The binder covered a patch of β-strands and neighbouring loops on the bacterial copper chaperone CopZ, a surface with hydrophobic side chains, an arginine and several acidic residues. All structures and binding effects described here were computed, not measured.

Target sequence: MKSQIHLCQADIPTEILVFKTNLATKKRGKAAGHILNQNSSIVEWSIDMEDIDNVLRIVTSGNISEYQIIKMLRTNGFLCEILLD

Starting antibody Fv: VH: DVQLQESGPSLVKPSQTLSLTCSVTGDVNIYSHGSWIRKFPGNRLEYMGYVTYSGSTLYNPSLKSRISITRDTSKNQYYLDLNSVTTEDTATYYCANRGLGYWGQGTLVTVSA VL: DIVLTQSPATLSVTPGNSVSLSCRASQSVRFRLHWYQQKSHESPRLLIKYDYFPESGIPSRFRGRGRGTRFRLSINSVETEDFGMYFCQQSSSSPLTFGGGTKLEIK

Predicted complex (target, then binder):
Amino acid sequence: MKSQIHLCQADIPTEILVFKTNLATKKRGKAAGHILNQNSSIVEWSIDMEDIDNVLRIVTSGNISEYQIIKMLRTNGFLCEILLD
Amino acid sequence: DVQLQESGPSLVKPSQTLSLTCSVTGDVNIYSHGSWIRKFPGNRLEYMGYVTYSGSTLYNPSLKSRISITRDTSKNQYYLDLNSVTTEDTATYYCANRGLGYWGQGTLVTVSA
Amino acid sequence: DIVLTQSPATLSVTPGNSVSLSCRASQSVRFRLHWYQQKSHESPRLLIKYDYFPESGIPSRFRGRGRGTRFRLSINSVETEDFGMYFCQQSSSSPLTFGGGTKLEIK
């Protein structure tokens, strides 16, 4: 068996984490994106700036929690809270 | 890249067991668990279930008394057994990975007397 | 089971025009709505995952919108290769379910 980078052979699926934010502009979105891109547990992310909650969707490999993402963004001056639909 | 290919009979008689094989080729070490999906006449899709690399399964409750999904890791194959078939089981059967991003080409199975 | 209702059943469009396909869920799919394309004699192809994320290699003219129970797939400037069936699918609750499909056909 090969190393853990072959995730399809592990029983750990990808996860989706979703947040309400204040990422309403391209400038704020780019700044937040730079922060998110530094974390290897974040596979993909998207910001729906047209949504009233400025929804941030994060696909993760399962090694990062919602709390860690909230802390990451709040420490950098952004609003971020769990979005329950 | 990974490639999936269904194989098995195209005609099965009512009350028999429908048995299909999914063969996985290409980058097989990163796509190890498999799903089965079927498409009925009239374009209705039904998720049937999956098997993981470790052999754990999850079945659609509508099929749970009739379905068995198994695997042979040495052959890079997954298997579908559907017992006690009727004409309502006539469909095109697909294998796919768990995330449904990679699909086989599909095989039409007709259940007819 | 979560029921996904797609409308319209058939949508006729001239290439170059834009369209929007609807999918409604009987209950919230908790950000786990996916879109597939199936052309004649082909297998389903994953287009959009988790409401919004295009699969690798999907043209940017395909965009997912919506959340909760109401979703749309938009196709800007439809191309001739885009004609075929489109399905939504949810992975929020077992069993996974698909919508009944929308046929996109040439006008």
């Amino acid at each position: 068996m090969k190393s853990q980078i072959h995730l399809c052979q592990a029983d750990i699926p990808t996860e989706i984490l979703v947040f309400k934010t204040n990422l309403a502009t391209k400038k704020r979105g780019k700044a937040a994106g730079h922060i998110l891109n530094q974390n290897s547990s974040i596979v993909e992310w998207s910001i729906d700036m047209e949504d009233i909650d400025n929804v941030l969707r994060i696909v993760t490999s399962g090694n990062i929690s919602e709390y860690q993402i909230i802390k990451m963004l709040r420490t950098n001056g952004f609003l971020c809270e769990i979005l329950l639909d | 890249d990974v490639q999936l290919q269904e194989s098995g009979p195209s005609l099965v008689k009512p009350s028999q067991t429908l048995s299909l094989t999914c063969s996985v080729t290409g980058d097989v070490n990163i796509y190890s668990h498999g799903s089965w999906i079927r498409k009925f006449p009239g374009n209705r899709l039904e998720y049937m279930g999956y098997v993981t690399y470790s052999g754990s399964t999850l079945y659609n409750p509508s099929l749970k008394s009739r379905i068995s999904i198994t695997r042979d890791t040495s052959k890079n194959q997954y298997y579908l057994d559907l017992n006690s078939v009727t004409t309502e089981d006539t469909a095109t059967y697909y294998c796919a990975n768990r995330g449904l991003g990679y699909w086989g080409q599909g095989t039409l199975v007709t259940v007819s007397a | 089971d979560i029921v996904l209702t797609q409308s319209p059943a058939t949508l006729s469009v001239t290439p170059g025009n834009s369209v929007s396909l609807s999918c409604r869920a009987s209950q919230s799919v908790r950000f786990r709505l996916h879109w597939y394309q199936q052309k004649s004699h082909e297998s389903p192809r994953l287009l959009i995952k988790y409401d919004y994320f295009p699969e690798s290699g999907i043209p940017s003219r395909f965009r997912g919108r919506g959340r909760g129970t109401r979703f749309r797939l938009s196709i800007n400037s439809v191309e001739t290769e885009d004609f075929g069936m489109y399905f939504c699918q949810q992975s929020s609750s077992s069993p996974l379910t698909f919508g009944g499909g929308t046929k996109l056909e040439i006008k």

Numbering is sequential along each chain. At the start, light-chain F31, R32, Y50 and F53 lay against the target's strands, while light-chain K49, D51, R65 and R67 formed salt bridges. This design served as the first lead.

## Trial 1

Heavy-chain Y31->N with light-chain S28->G/F31->L was predicted to diminish binding sharply. Light-chain F31 had rested on target V18, L83 and D85, while the other two residues made little or no contact. The variant could not be placed reliably, so the responsible edit remained unclear.

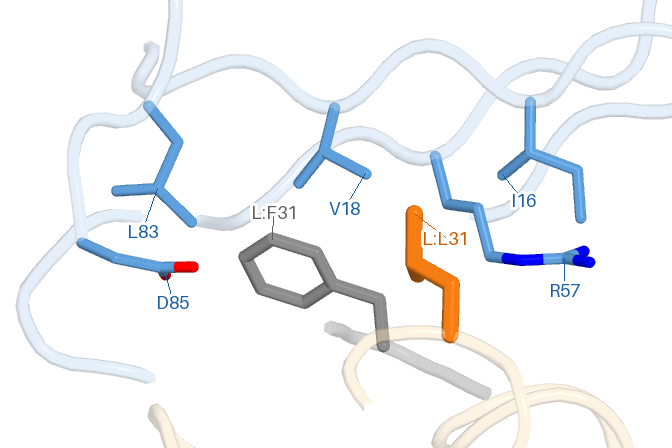
Light-chain F31->L near target V18, L83 and D85, with the old side chain gray, the new one orange and target residues blue. Throughout, dashed lines are the polar contacts of just the one model drawn; the discussion ignores those that don't recur across predictions.

## Trial 2

With heavy-chain R98->V/G101->K and light-chain Y52->V, predicted affinity increased greatly, making this the current lead. Light-chain Y52 had leaned on target S46; in a shifted pose, the valine met target R57 and formed a backbone hydrogen bond with target K2. Light-chain R67 gained a salt bridge to target D85, while light-chain R65 lost one to target E50. Neither heavy-chain position made steady contact, but no edit could be credited alone.

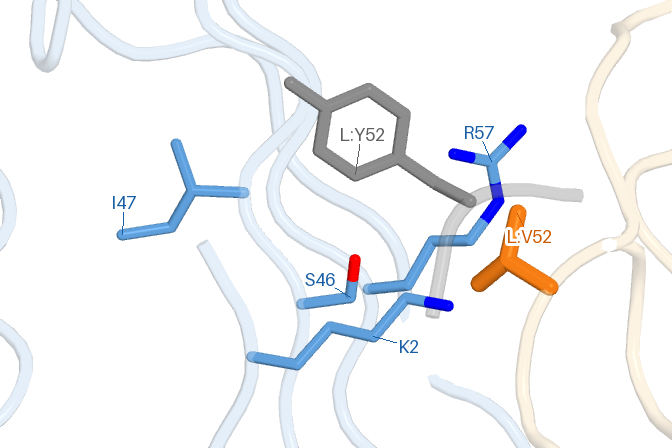
Light-chain Y52->V beside target K2, S46 and R57.

## Trial 3

Light-chain R32->W made the design far less likely to bind, by the model. The arginine had paired with target E15 and lain against I16, and no dependable pose emerged without it. Lost charge or the bulk of the rigid indole may have been responsible.

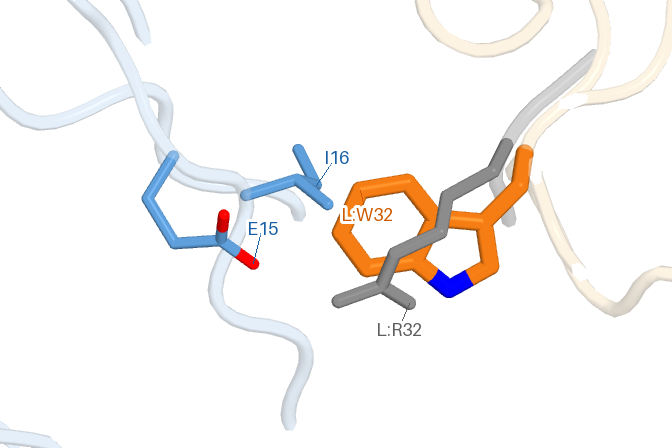
Light-chain R32->W, laid onto the earlier pose, with target E15 and I16.

## Trial 4

Heavy-chain N29->D reduced predicted binding. The asparagine had grazed target D11; after a pose shift, the aspartate grazed target H6 instead. Repulsion between carboxylates plausibly outweighed a backbone hydrogen bond gained between light-chain G68 and target D85.

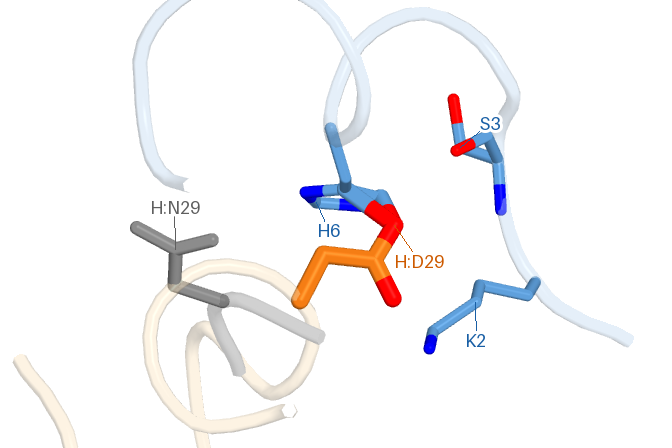
Heavy-chain N29->D near target K2, S3 and H6, with the old binder laid onto the new pose.

## Trial 5

Heavy-chain Y31->R was predicted to boost binding and was carried forward. The tyrosine had made no stable contact, whereas the arginine brushed target A10 and D11 as the pose moved. Such faint contact explained little, though longer-range attraction to the aspartate may have helped.

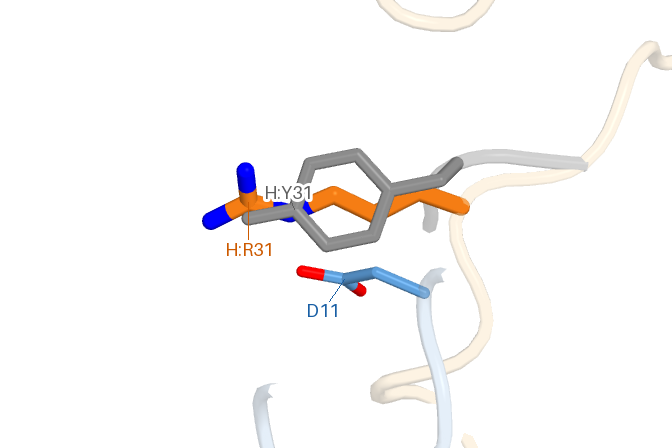
Heavy-chain Y31->R near target D11, with the old binder laid onto the new pose.

## Trial 6

Heavy-chain R31->N with light-chain R32->K was inferior to the current lead by the score. The asparagine only skimmed target P13, the lysine kept the contact with target I16, and light-chain V52 regained its hydrogen bond to target K2. Removing a positive charge near target D11 was one possible cause, but the edits were not separated.

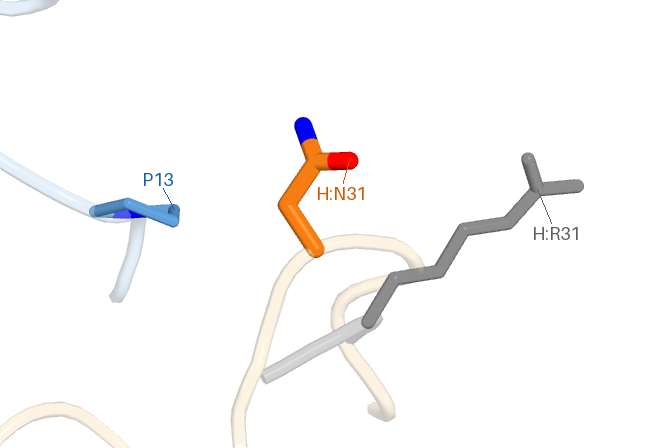
Heavy-chain R31->N near target P13, with the old binder laid onto the new pose.

## Trial 7

After light-chain S28->K, predicted affinity decreased. The serine had scarcely reached target D85, and the lysine settled against it in an altered pose. Lysine beside aspartate would normally look attractive, so the contacts did not explain this result.

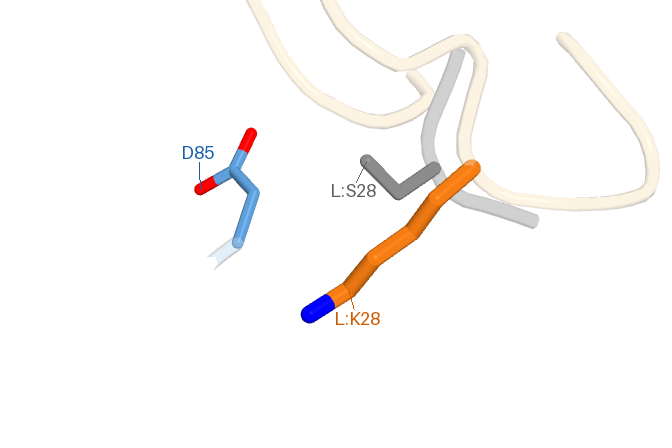
Light-chain S28->K beside target D85.

## Trial 8

Light-chain P54->E/S56->N improved predicted binding, and both edits joined the current lead. The proline had only grazed target E44, whereas the glutamate formed a salt bridge with target K2. Position 56 went from no steady contact to brushing target I5. The pose also shifted, letting heavy-chain K101 form a salt bridge with target D11 while heavy-chain Y102 packed against and hydrogen-bonded to the same aspartate. These new polar pairings probably supplied the gain.

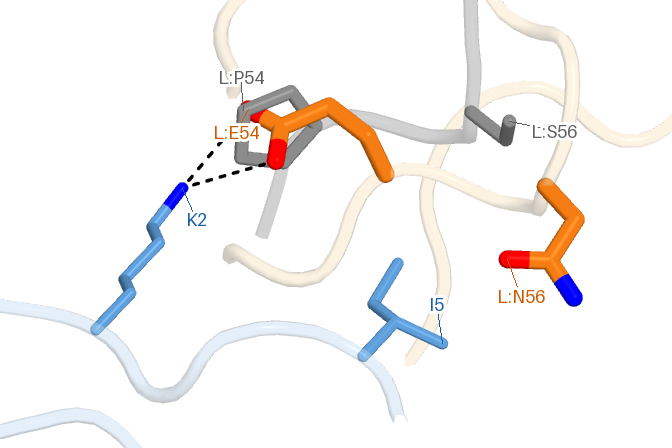
Light-chain P54->E/S56->N with target K2 and I5.

## Trial 9

Light-chain V52->R/E54->P left the design much less likely to bind, by the model. Both original residues had engaged target K2, and the variant had no trustworthy pose. The edits removed that lysine's acidic partner and put a positive charge near target K2 and R57, a likely electrostatic mismatch.

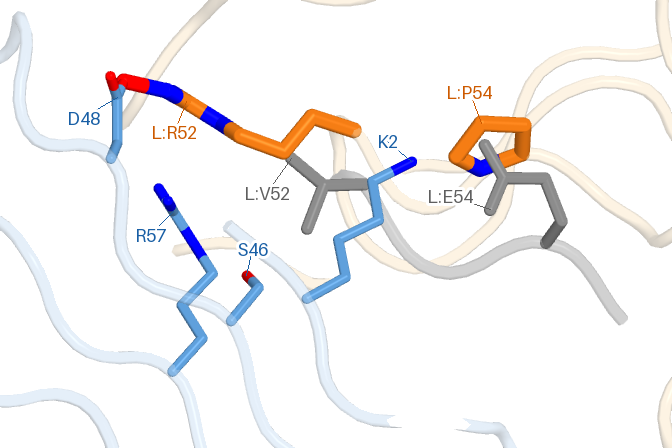
Light-chain V52->R/E54->P near target K2, D48 and R57.

## Trial 10

With light-chain Y50->D/F53->Y, predicted binding was severely reduced. Light-chain Y50 had hydrogen-bonded to target T14 and covered I16 and V59, while light-chain F53 spanned target E44, W45, S46, R57 and V59. No reliable pose was found. A carboxylate probably suited this hydrophobic patch poorly, though the added hydroxyl at 53 could also have interfered.

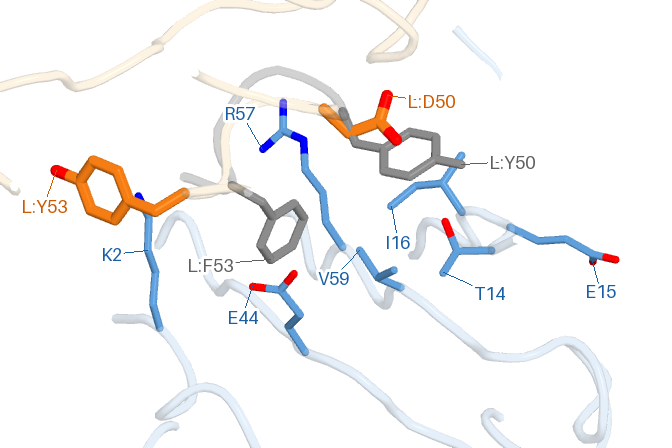
Light-chain Y50->D/F53->Y, laid onto the earlier pose, with target T14, I16, E44 and V59.

## Trial 11

Heavy-chain V98->M with light-chain F31->G left predicted binding essentially unchanged, and the current lead stayed. Glycine gave up the ring's packing on target V18, R57, L83 and D85. Methionine, however, lay against target D11, I12 and P13, a loop the valine had hardly reached, and light-chain R32 gained a hydrogen bond to the target I16 backbone. Gains and losses may have cancelled.

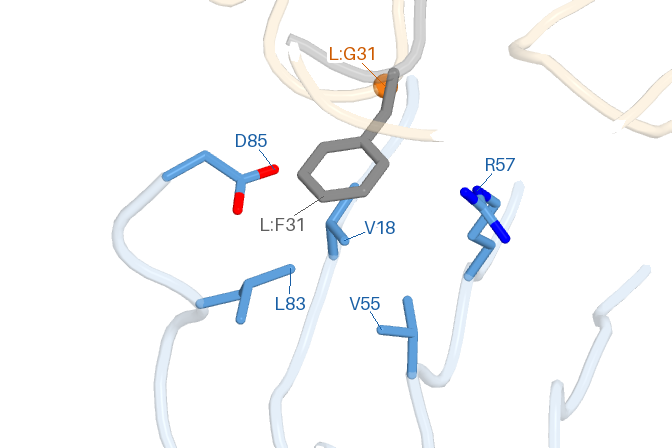
Light-chain F31->G near target V18, R57, L83 and D85.

## Trial 12

Heavy-chain N29->D with light-chain S28->N/F53->L was far inferior by the score. Leucine kept some of the phenylalanine's contacts but missed target W45 and V59. Heavy-chain D29 grazed target Q9 rather than D11 through P13, and heavy-chain K101 lost its salt bridge to target D11. Together these losses apparently outweighed the closer contact of light-chain N28 with target D85.

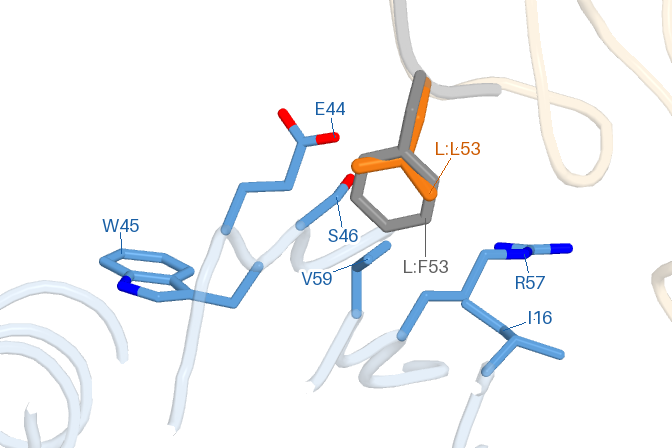
Light-chain F53->L near target E44, W45, R57 and V59, with the old binder laid onto the new pose.

## Trial 13

Light-chain R32->Y/V52->Y caused a large decrease in predicted affinity. The arginine had rested on target I16, and the valine had engaged target K2 and R57. The rings may have been too bulky for this arrangement, but the variant's placement was too uncertain to tell.

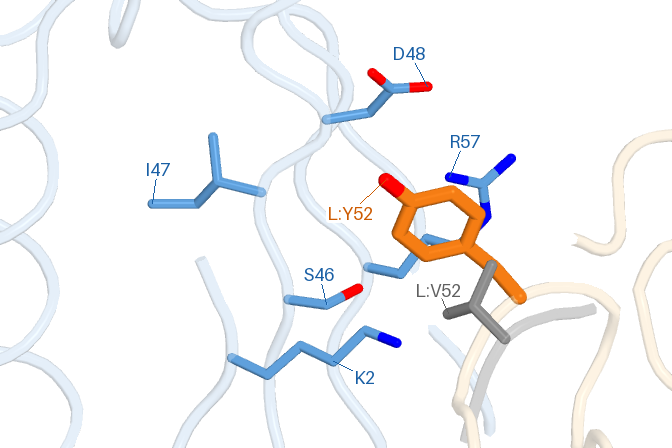
Light-chain V52->Y near target K2, S46 and R57.

## Trial 14

Heavy-chain R31->Y/Y102->D with light-chain R30->H was predicted to diminish binding greatly. Heavy-chain position 102 lost its hold on target D11, and the neighbouring K101 salt bridge went too, consistent with repulsion between aspartates. Heavy-chain Y31 made no steady contact and undid an earlier favorable edit. The histidine just reached target D85, where light-chain R67 lost its packing.

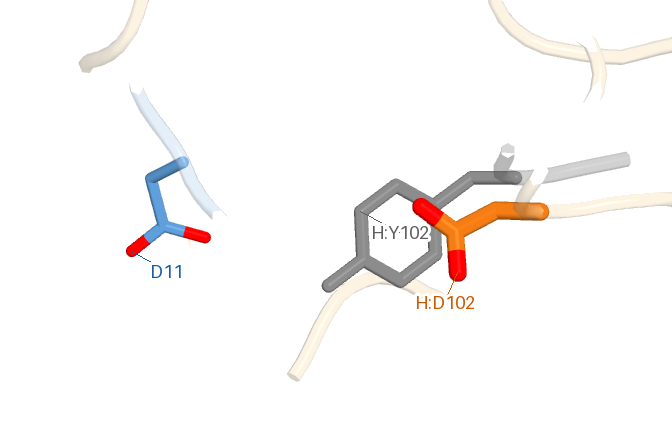
Heavy-chain Y102->D beside target D11.

## Trial 15

By the model, light-chain Y50->R/V52->T made binding far less likely. No credible pose remained. Arginine probably could not reproduce the tyrosine's hydrogen bonds to target T14 together with its cover of I16 and V59. Threonine kept valine's shape but added polarity beside target R57, and may have shared the blame.

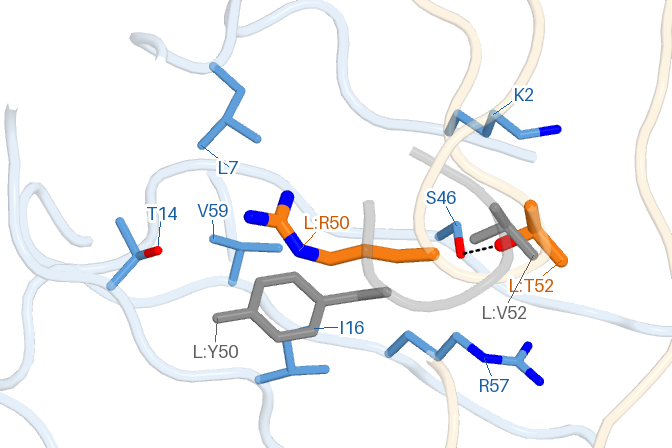
Light-chain Y50->R/V52->T near target K2, T14, I16, R57 and V59.

## Trial 16

Light-chain R32->F/E54->S strongly reduced predicted binding. The edits replaced the arginine lying on target I16 and the glutamate paired with target K2, and the complex could not be modelled with confidence. Either loss could have mattered.

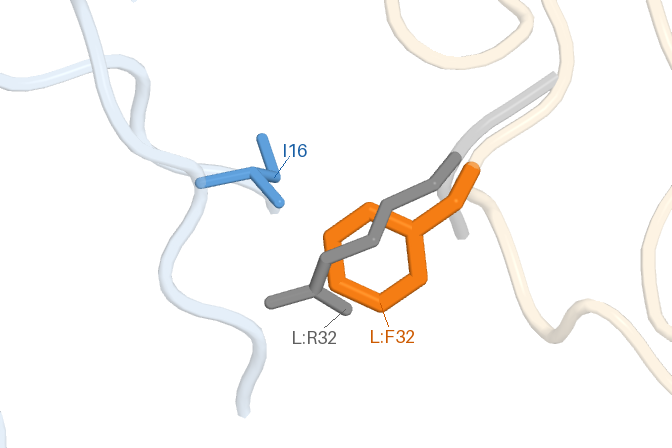
Light-chain R32->F, laid onto the earlier pose, with target I16.

## The resulting design

The best design came from trial 8 and carried heavy-chain Y31->R/R98->V/G101->K and light-chain Y52->V/P54->E/S56->N. It was far superior to the start by the score, with a confidently predicted interface.

Final sequence: VH: DVQLQESGPSLVKPSQTLSLTCSVTGDVNIRSHGSWIRKFPGNRLEYMGYVTYSGSTLYNPSLKSRISITRDTSKNQYYLDLNSVTTEDTATYYCANVGLKYWGQGTLVTVSA VL: DIVLTQSPATLSVTPGNSVSLSCRASQSVRFRLHWYQQKSHESPRLLIKYDVFEENGIPSRFRGRGRGTRFRLSINSVETEDFGMYFCQQSSSSPLTFGGGTKLEIK

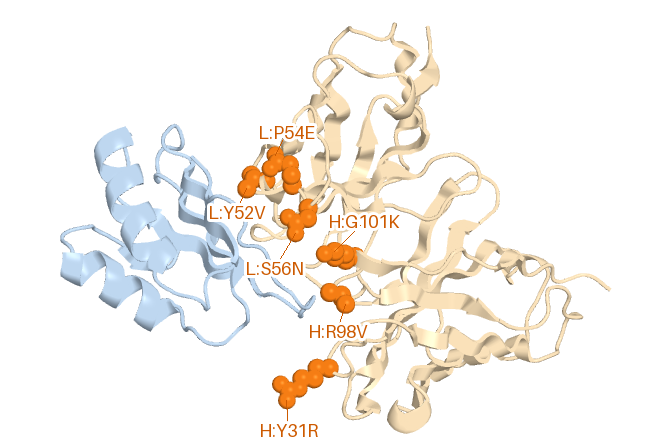
The whole final complex, with the target pale blue, the binder pale orange and side chains that differ from the start as orange spheres.

## What CopZ wanted

The predictions favored aromatic cover of the strands: light-chain Y50 on target T14, I16 and V59, and light-chain F53 across target E44 to S46, R57 and V59. Beside them, they favored a small hydrophobic valine at light-chain 52 and arginine at light-chain 32. Light-chain F31 packed broadly but was dispensable when heavy-chain 98 became methionine.

Around that core, they favored complementary charges. Light-chain D51 and E54 met target R57 and K2, light-chain K49 met target E44, and light-chain R67 met target D51, D53 and D85. Heavy-chain K101 and Y102 held target D11, with arginine preferred at heavy-chain 31.

The changes to avoid, by these predictions, were aromatics at light-chain 32, charged residues at light-chain 50, replacement of light-chain F53 or E54, and acids near target D11, although most were tried only in combination. Charge matching alone was not enough, since lysine at light-chain 28 reached target D85 and still lowered predicted affinity.